# Recognition of a polyketide cyclase by an antibody Fv

The target is a polyketide cyclase from the Terrabacteria group: MIHVEVRIDIERPAGELFAYLEDAENNTSWLKGMRSARWTSPRPIAVGSTYEQRSHFLGRDIQTSFEVTRLEPGRLVTIESREGSSFPITVTRQVEPDGEGRSRVTEIVDGDASGFYSLATPLLRRMVKRNIQRDYGTLKRLLEG

Starting Fv, with heavy (H:) and light (L:) chains each numbered sequentially: VH: QVQLQESGPGLVAPSQSLSITCTVSGFSLTSYAVNWVRQPPGKGLEWLGMIWYGGNTGYNSALKSRLSISKDNSKSQVFLKMNSLHTDDTARYYCARMRRHALDYWGQGTTVTVSS VL: DIVLTQSPASLSASVGETVTITCRASGNVYFNLAWYQQKQGKSPQLLVYYVDQLADGVPSRFSGSGSGTQYSLKINSLQPDDFGSYYCQHINFRSATFGGGTKLEIK

All structures and binding effects here are computed, and only experiments could confirm them.

## CDR-H3 and the light-chain loops

The variant combining H:R99K, H:R100K and L:N32L is predicted to lose much affinity against the starting design, which remains the reference. In the reference, H:Arg99 forms a salt bridge with target Glu25 and a hydrogen bond to the Trp39 backbone (unprefixed residues are the target's). H:Arg100 lies against Glu25 and Arg38, while L:Asn32 hydrogen-bonds to Thr28 and Ser29. Lysine keeps arginine's charge without its branched hydrogen-bonding group, and leucine offers hydroxyls no partner. The variant cannot be placed reliably, however, and no single change can be blamed.

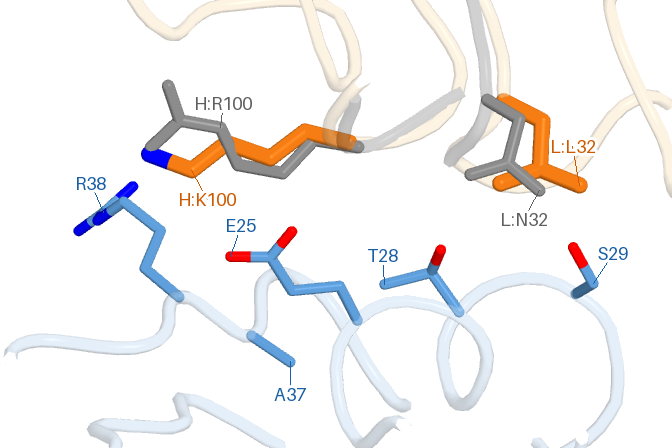
H:R100K and L:N32L near Glu25, Thr28, Ser29 and Arg38, with old side chains gray, new ones orange and target residues blue. Only one of the repeated predictions is pictured each time, with dashes for its possible hydrogen bonds; the text follows the consensus of the predictions, so the two can differ.

With L:D52S included, the binder is expected to fall far short of the reference, so the change is dropped. L:Asp52 forms a salt bridge with Arg54 on a target strand. Neutral serine cannot replace that charge pairing, which may be why no dependable binding mode emerges.

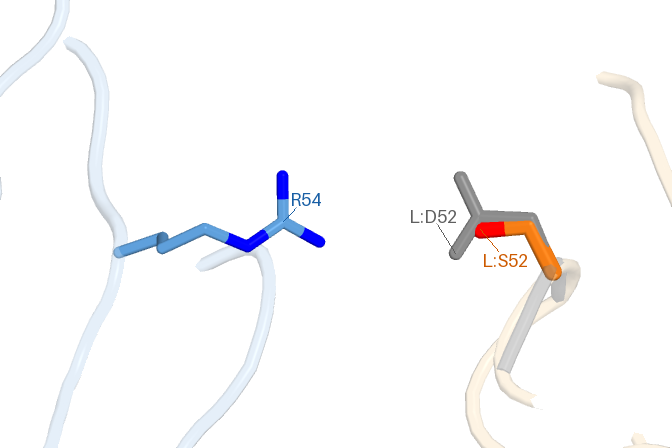
L:D52S beside Arg54.

The binder is next modified through L:Q53M, and its predicted affinity rises sharply, making this variant the reference. In CDR-L2, L:Gln53 only grazes Arg54, whereas methionine rests against Arg38. Its flexible, nonpolar side chain plausibly suits the hydrocarbon stretch of that arginine.

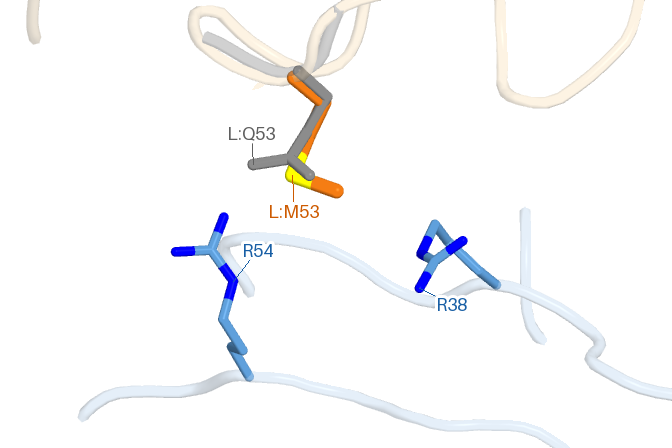
L:Q53M with Arg38 and Arg54.

## The helical surface from Glu16 to Ser29

Bearing H:Y53P, L:D52N and L:R94N, the binder is computed to bind far less strongly, and the reference stands. H:Tyr53 covers Ala19 and Asp23 and hydrogen-bonds to Asp23 and Asn26, bonds that a proline side chain cannot make. The other changes neutralize the partner of Arg54 and shorten L:Arg94, which reaches Gly145 and the Leu142 backbone. With no trustworthy model of the complex, any of these could contribute.

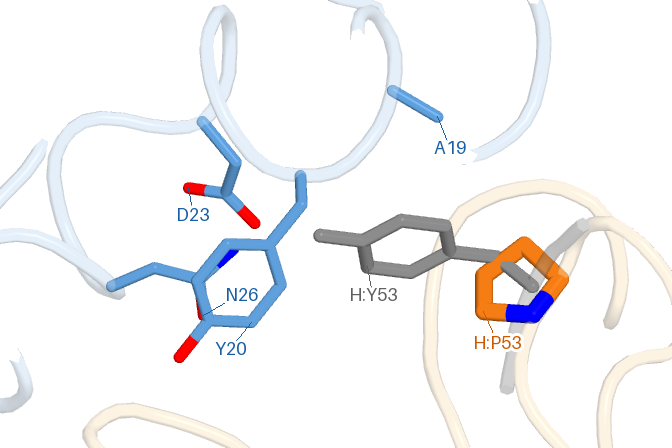
H:Y53P near Ala19, Tyr20, Asp23 and Asn26.

The L:N32D variant loses a great deal of predicted affinity and is set aside. This CDR-L1 change preserves size but turns the amide bonded to Thr28 and Ser29 into a charged group that only accepts hydrogen bonds. Burying that charge could be costly in this setting, though the variant's position is too uncertain to tell.

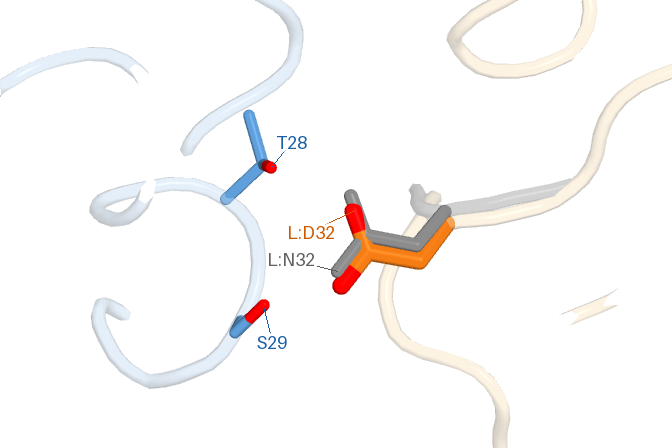
L:N32D beside Thr28 and Ser29.

When H:H101E is included, the binder is predicted to underperform the reference by a wide margin, so histidine stays. H:His101 sits against Asn26 and hydrogen-bonds to Ser29; glutamate finds no lasting partner. The binder shifts, losing a salt bridge that H:Arg100 makes with Glu25 in this reference, as well as the contacts of L:Phe31 with Gly33 and Met34. An acid may be poorly suited to a spot so near Glu25.

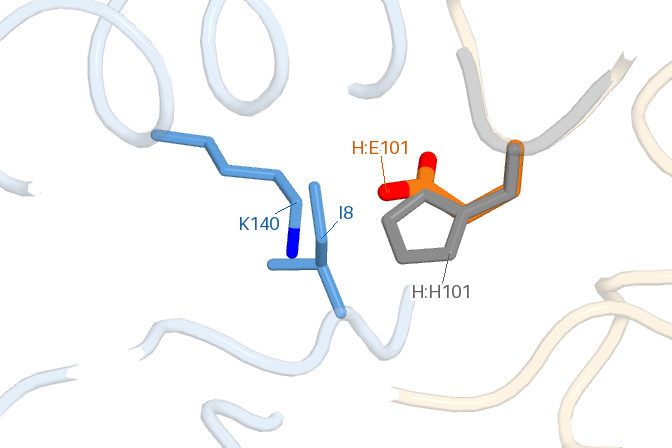
H:H101E, with the earlier binder overlaid on the new pose and Ile8 and Lys140 drawn.

Through H:G54S, H:N56S and L:N32D together, computed affinity rises, and the variant becomes the reference. In CDR-H2, H:Ser54 meets Glu16 where glycine had no stable contact, and H:Ser56 hydrogen-bonds to the same glutamate, which asparagine merely leaned on. L:Asp32 keeps the bonds to Thr28 and Ser29 and adds one to the Ser29 backbone. Elsewhere, H:Arg99 regains its bond to the Trp39 backbone and H:His101 bonds to Asn26, while H:Arg100 loses its salt bridge.

Small hydroxyl donors plausibly suit Glu16, but neither serine is tested separately. Since L:N32D alone is strongly disfavored, its effect appears either to depend on its companions or to be outweighed by them.

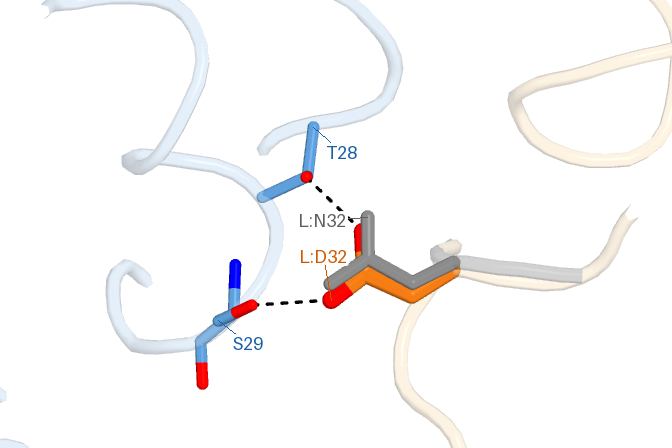
L:N32D with Thr28 and Ser29.

Carrying L:Y30G, the binder is predicted to bind more strongly and takes over as the reference. L:Tyr30 rests on Ser29, whereas glycine makes no persistent contact, and both H:His101 and L:Asp32 lose a hydrogen bond to that serine. The contacts do not explain the gain; added freedom in the CDR-L1 backbone is one possibility.

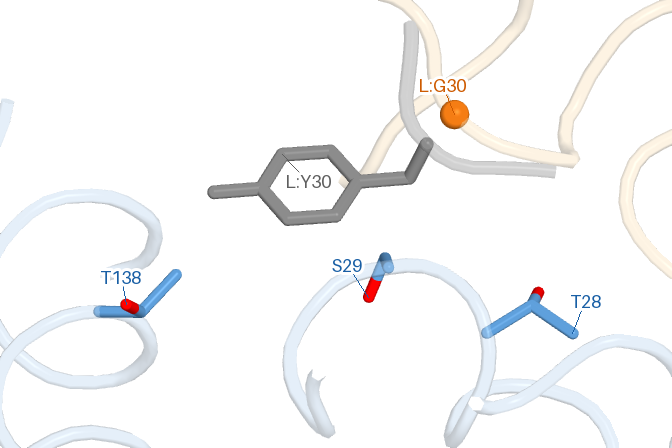
L:Y30G near Thr28, Ser29 and Thr138.

## The light chain's aromatic residues and their neighbors

The L:F93L variant suffers a large loss of modelled affinity and is not kept. In CDR-L3, L:Phe93 nestles among Arg12, Tyr20, Leu142 and Leu143. Leucine keeps all but Arg12 and also touches Asn26 and Ser29. Other contacts rearrange: H:Tyr53 trades its bond to Asn26 for one to the Ala19 backbone, and L:Asn92 leaves Leu142. The broad, flat ring probably fills this largely hydrophobic patch better than a branched chain does.

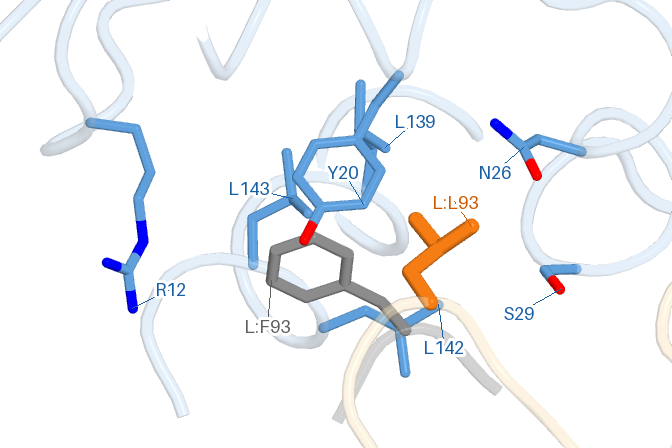
L:F93L among Arg12, Tyr20, Asn26, Ser29, Leu142 and Leu143.

With L:F31D, L:D32A and L:Y50L all present, the binder is expected to trail far behind, leaving the reference unchanged. L:Phe31 lies over Met34 and Arg35, and L:Asp32 bonds to Thr28 and the Ser29 backbone. L:Tyr50 presses against Thr28, Ser36 and Ala37 while bonding to the backbones of Glu25 and Ala37. The variant has no well-defined placement, and the effects of losing the rings and the polar groups cannot be separated.

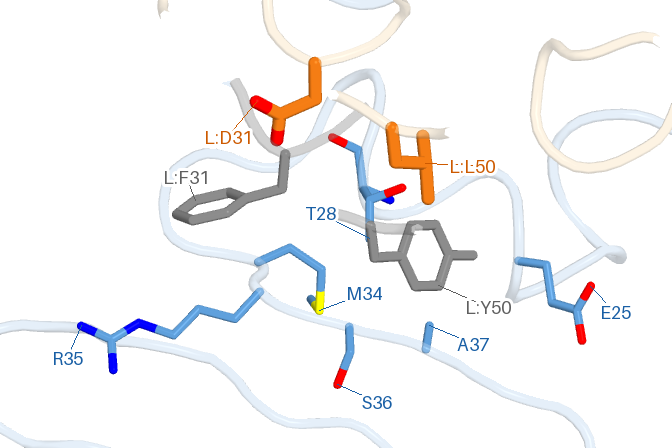
L:Y50L and L:F31D near Glu25, Thr28 and Met34 to Ala37.

When the binder is modified through L:D32W, its predicted affinity falls steeply, so aspartate is retained. No reliable complex is obtained. Tryptophan is probably too bulky for the place where a short polar side chain meets Thr28 and Ser29.

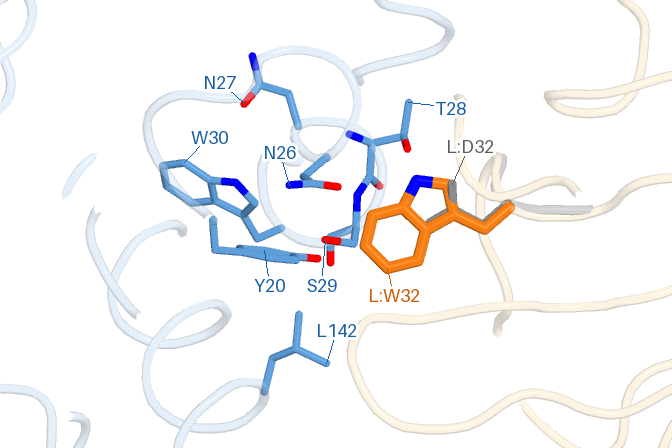
L:D32W with Tyr20, Asn26 to Trp30, and Leu142.

Bearing H:S31G, L:D52N and L:F93L, the binder is computed to bind much more weakly, and the changes are discarded. In CDR-H1, glycine preserves the backbone hydrogen bond to Arg43 but gives up serine's packing there. L:Asn52 only brushes Arg54, with no salt bridge, and L:Leu93 again exchanges Arg12 for Asn26 and Ser29. Because L:F93L is very costly alone, the effect of the other changes is unclear.

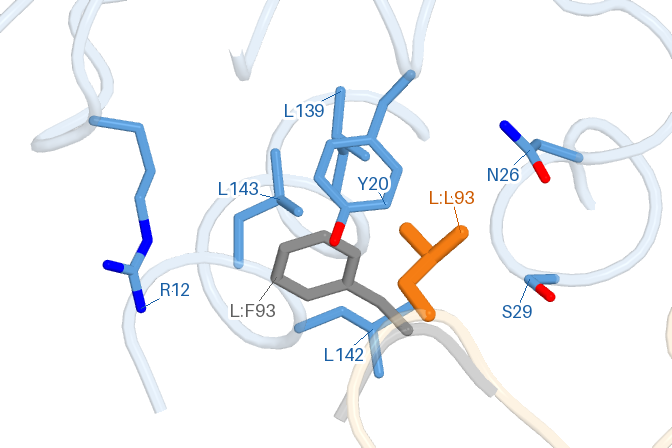
L:F93L with Arg12, Tyr20, Asn26, Ser29, Leu142 and Leu143.

## Contacts around Tyr20 and Glu25

The variant with H:S54K, H:R99K and H:H101Y loses much of its predicted affinity, and the reference holds. The changes replace the small serine at Glu16, the arginine linking Glu25 to the Trp39 backbone, and the histidine now bonded to Asn26 and Thr28. Although lysines complement glutamates in charge, no convincing binding mode results. Shape and hydrogen-bond geometry may matter at any of these sites.

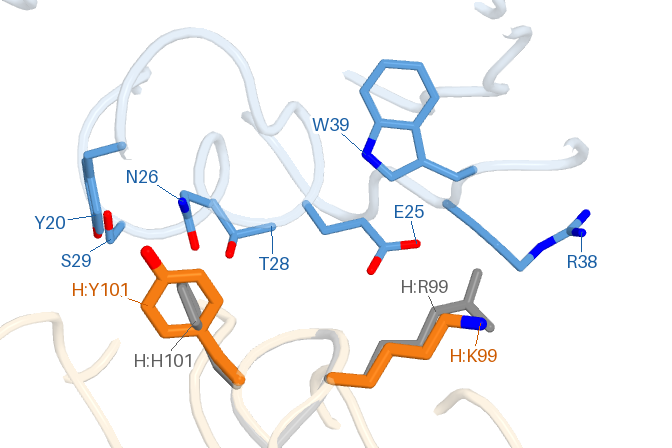
H:H101Y and H:R99K near Glu25, Asn26, Thr28 and Trp39.

With H:W52L, L:F31W and L:Y50S included, the binder is predicted to do far worse than the reference and is not adopted. The changes remove the indole resting on Tyr20, enlarge the ring over Met34 and Arg35, and leave a serine probably too short to reach the backbone partners of L:Tyr50. The binder's orientation is uncertain, as is each change's share of the loss.

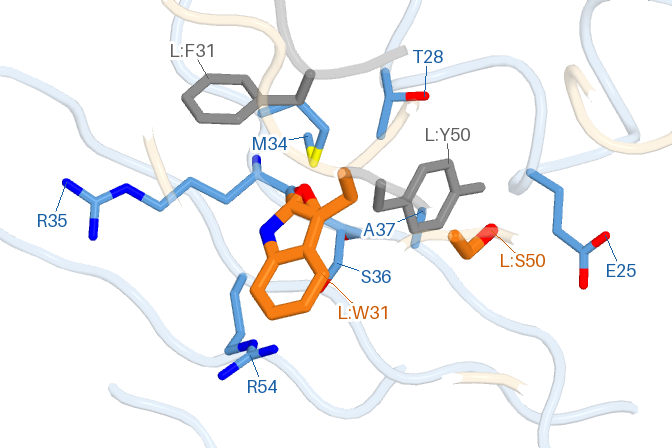
L:F31W and L:Y50S near Glu25, Thr28, Met34 to Ala37, and Arg54.

## The interface as a whole

The best design, with far better predicted binding than the start, carries H:G54S, H:N56S, L:Y30G, L:N32D and L:Q53M: VH: QVQLQESGPGLVAPSQSLSITCTVSGFSLTSYAVNWVRQPPGKGLEWLGMIWYSGSTGYNSALKSRLSISKDNSKSQVFLKMNSLHTDDTARYYCARMRRHALDYWGQGTTVTVSS VL: DIVLTQSPASLSASVGETVTITCRASGNVGFDLAWYQQKQGKSPQLLVYYVDMLADGVPSRFSGSGSGTQYSLKINSLQPDDFGSYYCQHINFRSATFGGGTKLEIK

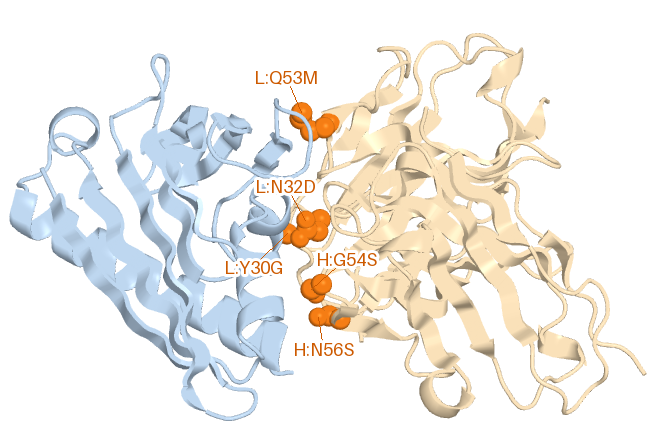
The final complex, with the target pale blue, the binder pale orange and the changed side chains as orange spheres.

On the evidence of single changes, the predictions favor an acid at L:52 facing Arg54, methionine at L:53 against Arg38, and phenylalanine at L:93 over Tyr20, Leu142 and Leu143. They also prefer histidine to glutamate at H:101 beside Asn26, and glycine to tyrosine at L:30.

Grouped changes give less specific support to serines at H:54 and H:56 by Glu16, and to a short polar residue at L:32, where aspartate is favored only in their company. They likewise argue for keeping H:Arg99 at Glu25 and the aromatic residues H:Trp52, H:Tyr53, L:Phe31 and L:Tyr50.

The predictions disfavor removing the charge at L:52, placing bulk at L:32, putting an acid at H:101, and trading the ring at L:93 for leucine, even though leucine makes new contacts.